# Reading a nanobody interface, one mutation at a time

The target is a NIPSNAP family protein from the bacterium Roseibium; the sequence used may be a single domain of it. The binder is a nanobody, numbered here straight along its chain rather than by an antibody scheme. Structures and outcomes alike are computed, not measured: each mutation was judged by modelling the complex and rating the interface it formed.

Target sequence: MLYDHRTYTCRPGTIKKHLKLYGEHGYDVQRKHLGQPVVYGAVESGNVNSYVHIWVYKDAADRAQRRAALGADPAWQAYLTKSADAAFLVSQVNQLMLPTAFFDPSET

Starting nanobody: QVQLQESGGGLVQPGGSLRLSCAASGTGFLGDYMGWYRQAPGKERELVASIFLSGKAKYAESVEGRFTISRDNVKNTLYLQMNSLKPEDTAMYYCRDLLIGSWGQGTQVTVSS

This is the structural model for those sequences.
């Protein structure tokens, strides 16, 4: 199991517009290739212009293969173009994580 | 946050070639949608080429057929191969993450006889 924990930050005042854009153009095609995300949530306290999404893969090879398929999908490329043109995002951070021995992801 | 660093600029004669590189520093990866921009003195920055994670590329008309954008996702390095260089290609060249709008520092390309 390999987790990809992602934190994206938007310019102040733009996160609702950005999540609307993503929800309309990006979410379905991303889920088609990557599967159901573990978490997809807007930050409620702290940096409220940020959101977090976590994806799960069998391993690094599975992640590479599914991300390559996503990147090749014209619908995803169209979303990336729309997002770039809108310019709401200002940063992206990701961390690759392994589950701990005591954690069973099937119980959540 | 990823930091972008360009290299490979220099002085070249018309008709010559250069290869620009852009490396992601720190713990960063190249973004899913990357591009090269250029800015000539007194002009606005213009998009020269862009590339998706898949390797699909787009080019400005002024450089199509002469420039090739590519990426190495293992090395996290973006490239611009520039062939058949012309004096109008003289500019500061910038690497950019098109999704988050971050810029590199730039590398100067000068084409003169």
């Amino acid at each position: 199991m390999l987790y990809d924990h992602r934190t994206y930050t938007c310019r102040p005042g733009t996160i609702k517009k950005h999540l609307k854009l993503y929800g309309e153009h990006g979410y379905d095609v991303q889920r088609k290739h990557l599967g159901q995300p573990v978490v997809y949530g807007a930050v409620e306290s702290g940096n409220v212009n940020s959101y977090v999404h976590i994806w799960v893969y069998k391993d690094a090879a599975d992640r590479a293969q599914r991300r390559a398929a996503l990147g090749a999908d014209p619908a995803w490329q169209a979303y990336l173009t729309k997002s770039a043109d809108a310019a709401f995002l200002v940063s992206q951070v990701n961390q690759l994580m392994l589950p701990t021995a005591f954690f069973d992801p099937s119980e959540t | 946050q990823v930091q972008l660093q360009e290299s490979g600029g220099g002085l070249v004669q018309p008709g010559g070639s250069l290869r620009l590189s852009c490396a992601a520093s720190g713990t960063g990866f190249l973004g899913d949608y990357m591009g090269w921009y250029r800015q000539a003195p007194g002009k606005e920055r213009e998009l020269v080429a862009s590339i998706f994670l898949s390797g699909k590329a787009k080019y400005a008309e002024s450089v199509e057929g002469r420039f090739t954008i590519s990426r190495d996702n293992v090395k996290n390095t973006l490239y611009l191969q520039m062939n058949s260089l012309k004096p109008e290609d003289t500019a500061m060249y910038y690497c950019r993450d098109l999704l988050i709008g971050s810029w590199g520092q730039g590398t100067q390309v000068t084409v003169s006889s």

The modelled site on the target combines helical residues, from Arg67 to Ala84, with a loop at Leu89 and a strand running from Val90. The nanobody met it with all three of its binding loops. In CDR1, binder Asp32 formed a salt bridge with target Arg67, and binder Tyr33 lay against target Leu80 and Ala84. In CDR2, Phe52 covered target Gln77 and Leu80, Leu53 rested on Arg67, Ser54 hydrogen-bonded to the backbone of Gly71 and touched Ala72, and Lys56 hydrogen-bonded to Gln77. In CDR3, Leu99 met target Leu80, while Ile100 sat on Val90 and Ser91.

Each candidate below was built on the parent sequence, meaning the best design up to that point.

## 1. Positions 53 and 99

This candidate had tyrosine in place of Leu53 in CDR2 and phenylalanine in place of Leu99 in CDR3. In the parent sequence, Leu53 lay on target Arg67 and Leu99 on target Leu80.

It was a far poorer predicted binder, and the parent sequence stayed unchanged. The model could not settle on a way for the two proteins to fit together, so there are no new contacts to read. Both replacements are bulkier than leucine, which may have been hard to accommodate, but the pair doesn't show which one mattered.

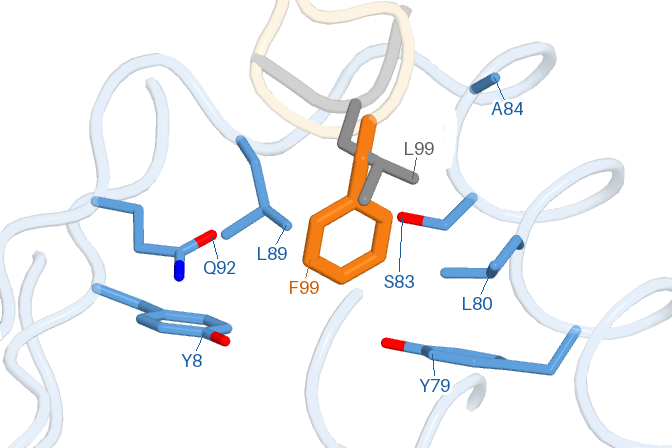
Phenylalanine in place of binder Leu99 (old side chain gray, new one orange), with target residues including Leu80, Ala84 and Leu89 in blue. Only one of the repeated predictions is pictured each time, with dashes for its possible hydrogen bonds; a bond that most other predictions lack is treated as absent in the text.

## 2. Positions 33 and 99

Here methionine stood in place of Tyr33 in CDR1, and valine in place of Leu99. Tyr33 had covered target Leu80 and Ala84; Leu99 had shared the Leu80 contact.

By the model, this candidate was much less likely to bind, and it was set aside. No reliable arrangement of the complex emerged. Valine is shorter than leucine and may have reached Leu80 less well, though the change at position 33 could equally be responsible.

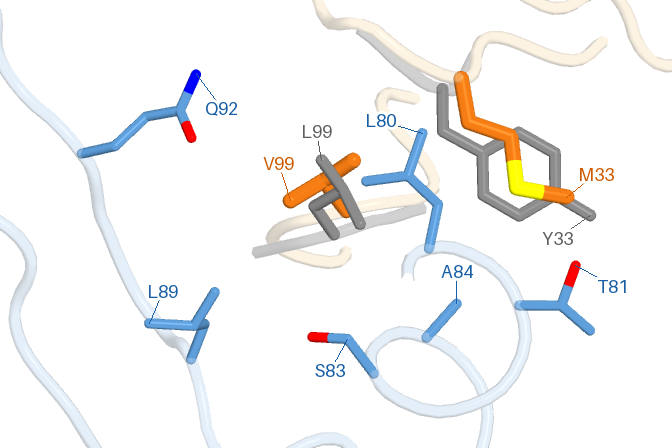
Methionine in place of binder Tyr33 and valine in place of Leu99, near target Leu80, Thr81 and Ala84.

## 3. Positions 33 and 53

Leucine took the place of Tyr33, and valine the place of Leu53. At the start, Tyr33 touched target Leu80 and Ala84, and Leu53 touched target Arg67.

The candidate came out ahead in the prediction, so Leu33 and Val53 both entered the parent sequence. The new contacts were light: Leu33 brushed target Leu80, Thr81 and Ala84, and Val53 brushed Gly71. Nearby, binder Ser54 gave up its contacts with Gly71 and Ala72 and hydrogen-bonded to target Gln77 instead. That is not an obviously richer interface, so the contacts alone don't explain the gain. Nor can it be divided between the two mutations.

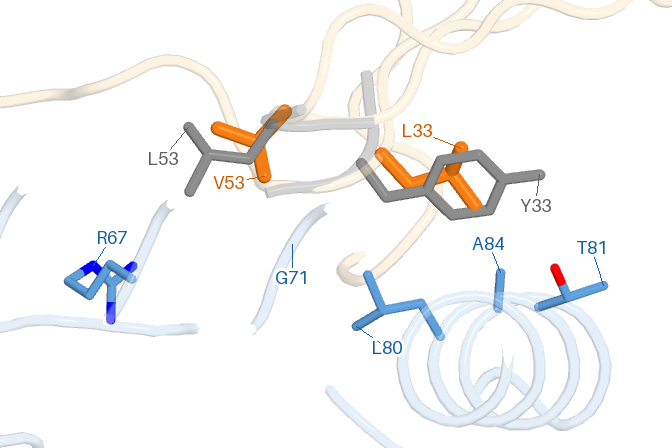
Leucine in place of binder Tyr33 and valine in place of Leu53, with target Arg67, Gly71, Leu80, Thr81 and Ala84.

## 4. Position 54

A single mutation put asparagine in place of Ser54 in CDR2. The serine's listed contact was its hydrogen bond to target Gln77.

The result was a predicted loss, and Ser54 was kept. Asparagine held the bond to Gln77 and also lay against target Gly71 and Ala72, so more contact did not mean a better design. The larger side chain may have come at a cost elsewhere, but the listed contacts don't reveal one.

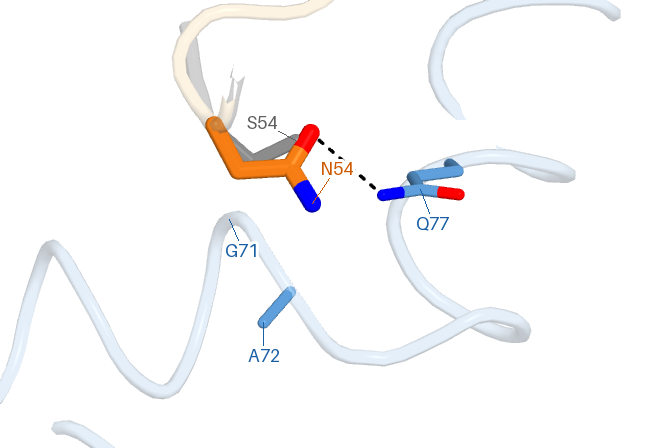
Asparagine in place of binder Ser54, beside target Gly71, Ala72 and Gln77.

## 5. Position 52

Glutamate was placed where Phe52 had been in CDR2. The phenylalanine ring covered target Leu80 and Gln77.

This mutation is expected to hurt binding badly, and Phe52 remained. The modelled complex lost its definition altogether. A likely reason is that a charged side chain is a poor substitute for a greasy ring against a leucine.

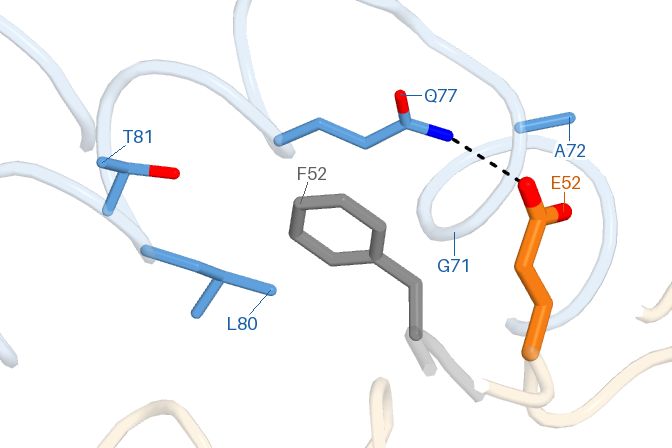
Glutamate in place of binder Phe52, with target Gly71, Ala72, Gln77, Leu80 and Thr81.

## 6. Positions 29 and 31

Two CDR1 residues changed: threonine replaced Phe29, and aspartate replaced Gly31. Phe29 had made only slight contact with target Asn94, and Gly31 had no lasting contact with the target.

The pair made a better predicted binder, and both Thr29 and Asp31 were carried forward. Thr29 made no lasting contact, while Asp31 formed a hydrogen bond to target Gln92. That new polar contact probably contributed, since glycine has no side chain to offer one. Still, the two mutations were never separated, so Thr29 may have played a part.

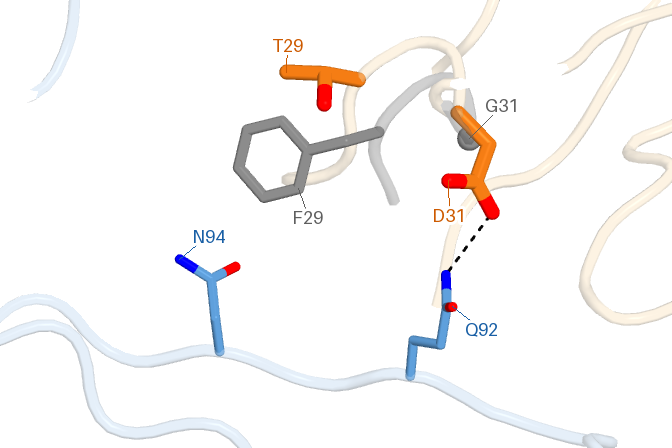
Aspartate in place of binder Gly31 and threonine in place of Phe29, near target Gln92 and Asn94.

## 7. Positions 52 and 100

Isoleucine replaced Phe52, and valine replaced Ile100 in CDR3. Phe52 still covered target Gln77 and Leu80; Ile100 now lay along target Val90, Ser91 and Gln92.

The prediction swung heavily against this candidate, leaving the parent sequence as it was. With no dependable model of the complex, the new contacts are unknown. Isoleucine is greasy but lacks an aromatic ring, and valine is smaller than isoleucine, so either contact surface could have suffered.

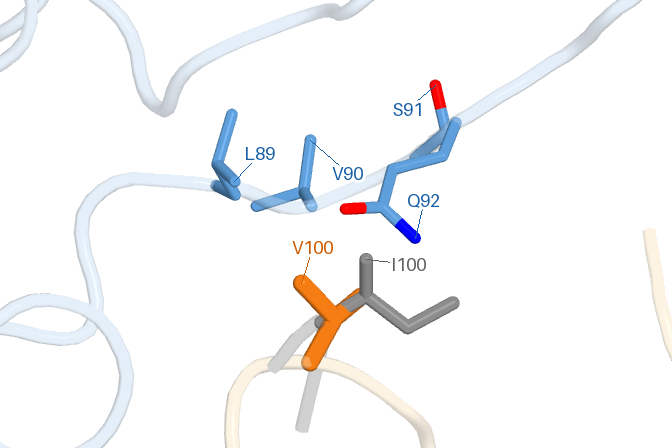
Valine in place of binder Ile100, laid onto the earlier design's pose, with target Leu89, Val90, Ser91 and Gln92.

## 8. Positions 54 and 100

Alanine replaced Ser54, and tyrosine replaced Ile100. In the parent sequence, Ser54 touched target Ala72 and hydrogen-bonded to Gln77, while Ile100 covered target Val90, Ser91 and Gln92.

Despite a well-populated interface, this was a far poorer predicted binder, and neither mutation was kept. Tyr100 held all of the isoleucine's contacts and added target Tyr8 and Leu89. Ala54 stayed against Ala72 but, having no hydroxyl, lost the bond to Gln77. Binder Asp31 also lost its bond to target Gln92. Those missing polar contacts may account for part of the drop; the share owed to each mutation is unknown.

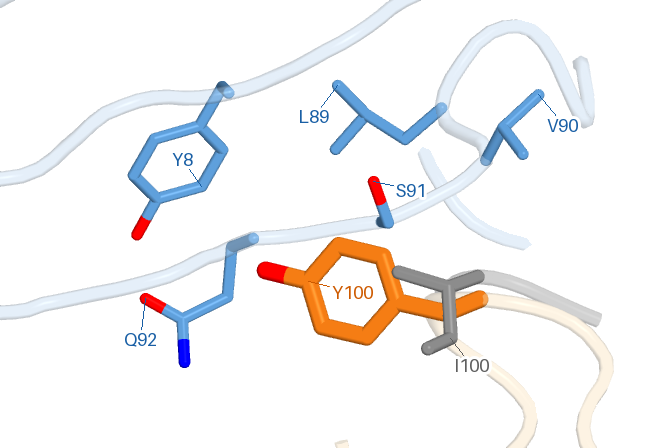
Tyrosine in place of binder Ile100, with target Tyr8, Leu89, Val90, Ser91 and Gln92.

## 9. Position 52

Tryptophan stood in place of Phe52, with nothing else altered. The residue it replaced lay on target Gln77 and Leu80.

By the model, the candidate was far less likely to bind, and Phe52 stayed. Again the complex could not be placed with any certainty. Tryptophan is both aromatic and hydrophobic, so those qualities alone were not enough; its greater size is the likeliest problem.

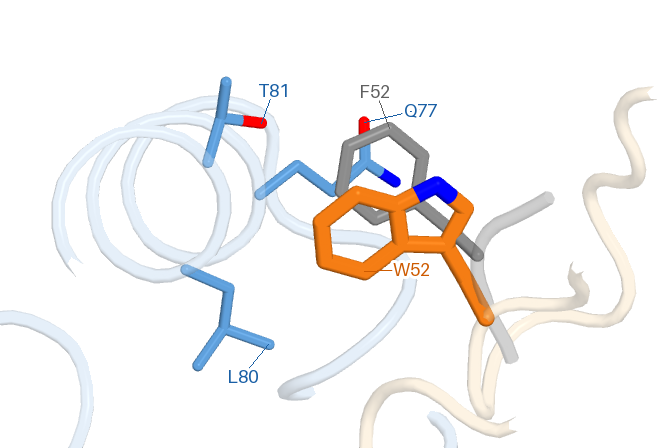
Tryptophan in place of binder Phe52, near target Gln77, Leu80 and Thr81.

## 10. Positions 52 and 54

Tyrosine replaced Phe52, and valine replaced Ser54. The first position supplied the contact with target Gln77 and Leu80; the second touched Ala72 and hydrogen-bonded to Gln77.

A large predicted loss followed, and the parent sequence was retained. The model gave no trustworthy view of the altered interface. Valine cannot make a side-chain hydrogen bond like serine's, which may have hurt, but tyrosine's added hydroxyl beside Leu80 is an equally open suspect.

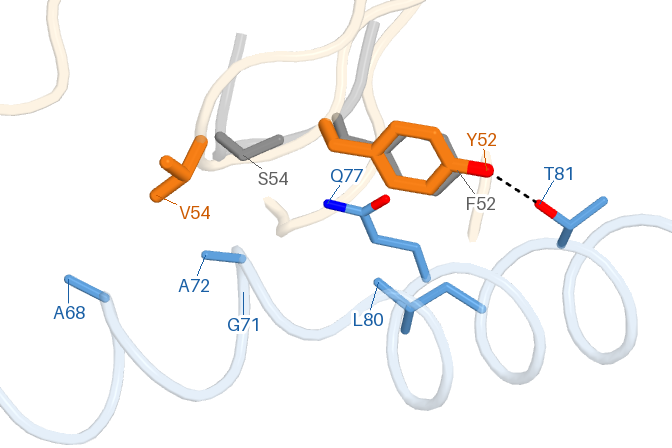
Tyrosine in place of binder Phe52 and valine in place of Ser54, with target residues including Ala72, Gln77 and Leu80.

## 11. Positions 52 and 100

Methionine took over from Phe52, and valine from Ile100. The parent residues covered two separate patches: target Gln77 and Leu80 for Phe52, and target Val90, Ser91 and Gln92 for Ile100.

The candidate fell far behind in the prediction, and both original residues stayed. How it might sit on the target remained unresolved. Methionine is hydrophobic but flexible and not aromatic, perhaps a weaker match for the Phe52 site; the valine clouds that reading.

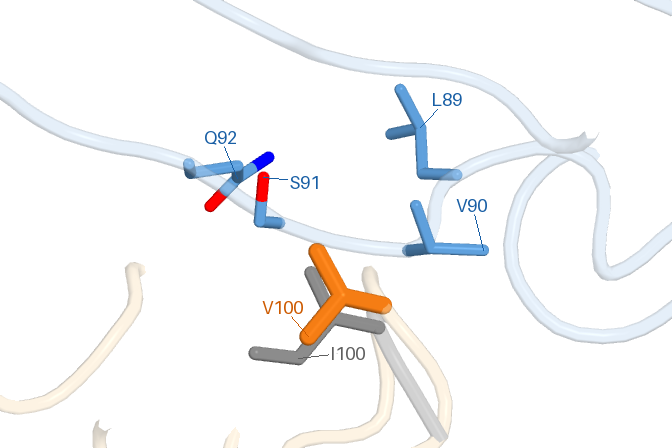
Valine in place of binder Ile100, facing target Leu89, Val90, Ser91 and Gln92.

## 12. Positions 32 and 100

Histidine replaced Asp32 in CDR1, together with valine in place of Ile100. By this stage Asp32 made only slight contact with target Arg67, Trp76 and Leu80, while Ile100 still lay on Val90, Ser91 and Gln92.

These mutations together are expected to do serious harm, so Asp32 and Ile100 were kept. The prediction offered no settled interface to examine. Histidine lacks aspartate's negative charge, a plausible drawback near Arg67, but the contribution of valine can't be ruled out.

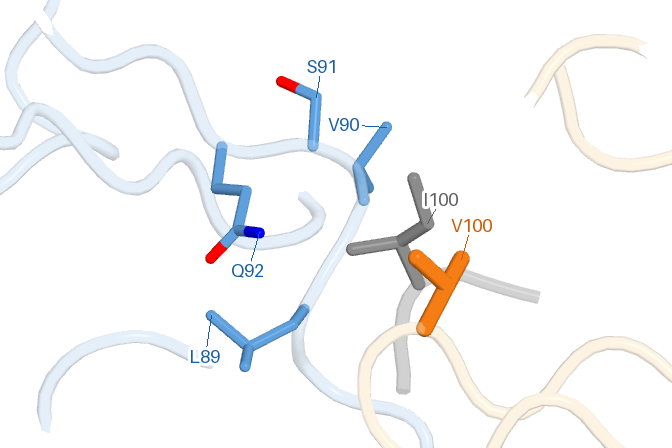
Valine in place of binder Ile100, with target Leu89, Val90, Ser91 and Gln92.

## 13. Positions 28 and 33

Isoleucine replaced Gly28, and tyrosine returned in place of Leu33, both in CDR1. Gly28 had no lasting contact with the target; Leu33 lay against target Leu80.

The outcome was a much poorer predicted binder, and Leu33 and Gly28 stayed. Yet Tyr33 covered both Leu80 and Ala84, and binder Asp32 regained its salt bridge with target Arg67. Ile28 touched nothing consistently. The contacts therefore don't explain the loss, and the two mutations can't be told apart.

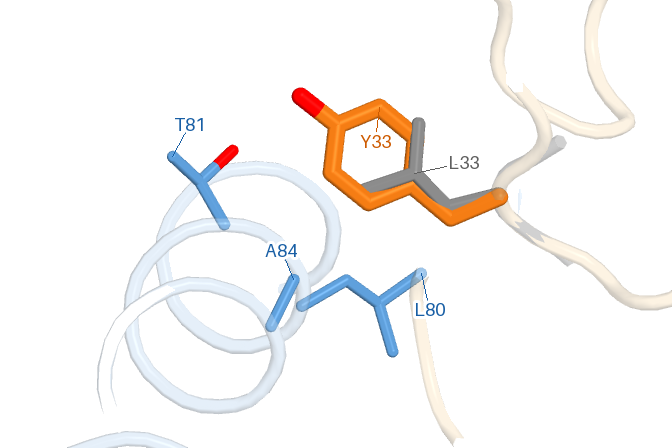
Tyrosine in place of binder Leu33, beside target Leu80, Thr81 and Ala84.

## 14. Position 33

Proline replaced Leu33 on its own. The leucine had been in contact with target Leu80.

This was another steep predicted loss, and Leu33 remained. The modelled partners no longer found a stable arrangement. Proline stiffens the backbone and is less able to reach outward than leucine, so it may have disturbed CDR1 as well as the contact.

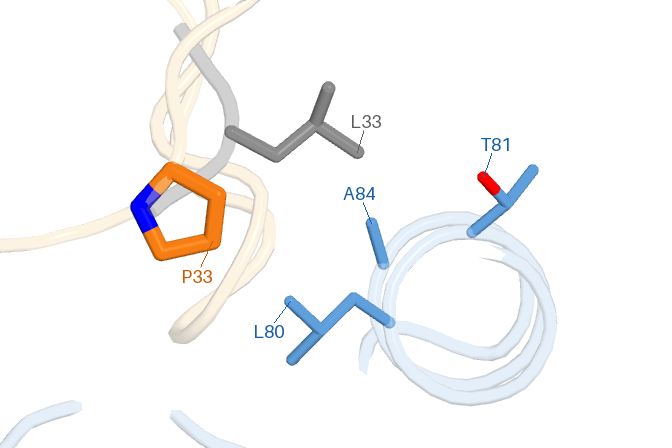
Proline in place of binder Leu33, near target Leu80, Thr81 and Ala84.

## 15. Positions 52 and 98

Tryptophan again replaced Phe52, this time with phenylalanine in place of Leu98 in CDR3. Phe52 covered target Gln77 and Leu80, whereas Leu98 only grazed target Ala84.

The candidate came out far behind, and the parent sequence held. No clear picture of the interface was obtained. Tryptophan had already fared badly alone at position 52, so it probably contributed here; the effect of Phe98 is unknown.

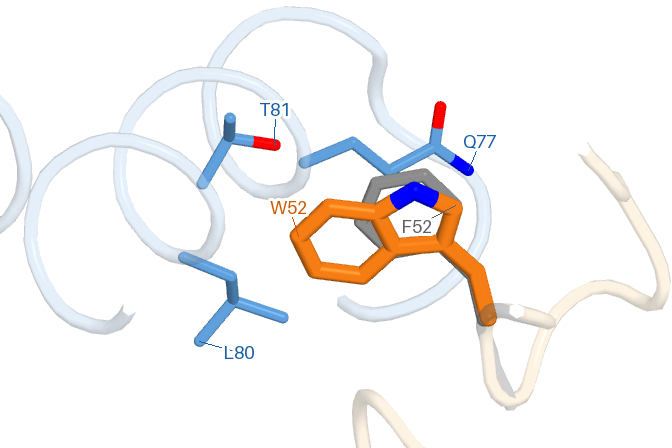
Tryptophan in place of binder Phe52, laid onto the earlier design's pose, with target Gln77, Leu80 and Thr81.

## 16. Position 32

Glutamate took the place of Asp32, a lone mutation that kept the negative charge. The aspartate had made slight contact with target Arg67, Trp76 and Leu80.

The model favored it as a better binder, and Glu32 joined the parent sequence. It formed a hydrogen bond to target Trp76 and lay against Leu80. Glutamate's longer side chain probably helped it make these firmer contacts.

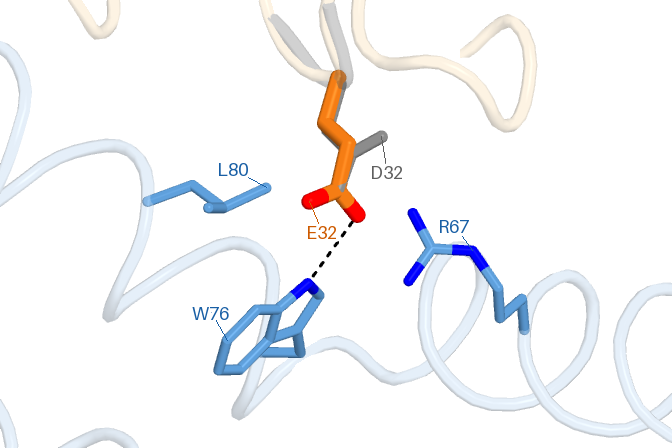
Glutamate in place of binder Asp32, with target Arg67, Trp76 and Leu80.

## 17. Positions 32 and 101

Aspartate returned in place of Glu32, and proline replaced Gly101 in CDR3. Glu32 had been bonded to target Trp76 and resting on Leu80; Gly101 had no lasting contact with the target.

Together they made a far poorer predicted binder, and Glu32 and Gly101 were retained. Asp32 formed a salt bridge with target Arg67, Pro101 lightly touched Arg11 and Leu89, and binder Ile100 gained contact with Leu89. These additions did not offset the loss of the glutamate's contacts. Proline's rigidity in CDR3 may also have cost something.

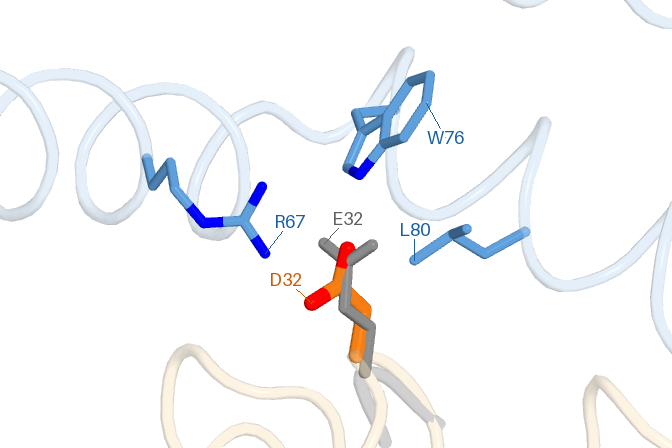
Aspartate in place of binder Glu32, with target Arg67, Trp76 and Leu80.

## The best design

The best design was the parent sequence with Glu32 in place. It also carried Thr29, Asp31, Leu33 and Val53, and was a far better predicted binder than the starting nanobody.

Final nanobody: QVQLQESGGGLVQPGGSLRLSCAASGTGTLDELMGWYRQAPGKERELVASIFVSGKAKYAESVEGRFTISRDNVKNTLYLQMNSLKPEDTAMYYCRDLLIGSWGQGTQVTVSS

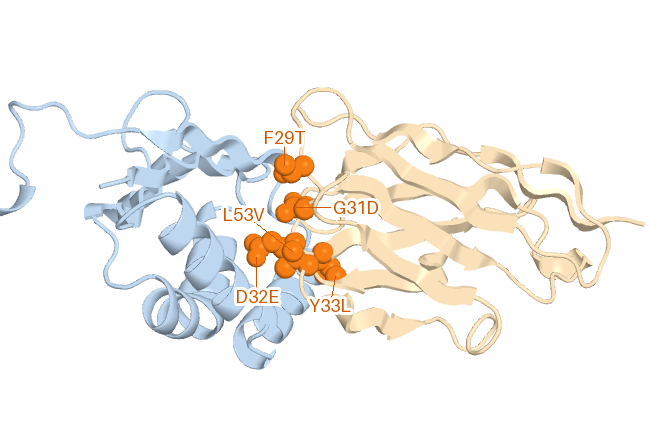
The whole final complex, with the target pale blue, the binder pale orange, and the side chains that differ from the start shown as orange spheres.

## What this target wants from a binder

The predictions favor a hydrophobic center with well-placed polar contacts around it. Binder Phe52, over target Leu80 and Gln77, looks the least replaceable: glutamate and tryptophan each failed alone, and isoleucine, tyrosine and methionine failed in pairs. Keep phenylalanine there.

At position 33, the predictions favor leucine near target Leu80. Proline alone was strongly disfavored; methionine and tyrosine also fared badly, but in company. Leu99 is best left alone too, with the caution that phenylalanine and valine were tried there only alongside other mutations. Valine at position 53 belongs to a favorable pair, without proof of its own effect.

Position 32 suits an acidic side chain, and glutamate more than aspartate. Its contacts with target Trp76 and Leu80 appear to be worth more than a salt bridge with Arg67. Asp31 adds a promising hydrogen bond to Gln92, though it arrived with Thr29.

At position 54, small and polar serine is the safest choice: it touches Ala72 and bonds to Gln77. Asparagine kept that bond and still scored as a loss. Ile100 suits the strand at Val90, Ser91 and Gln92, but its valine and tyrosine replacements were never tested alone.

Avoid charge or extra bulk at position 52, and be wary of proline in the binding loops. Above all, don't simply count contacts: several candidates gained them and were still predicted to bind less well.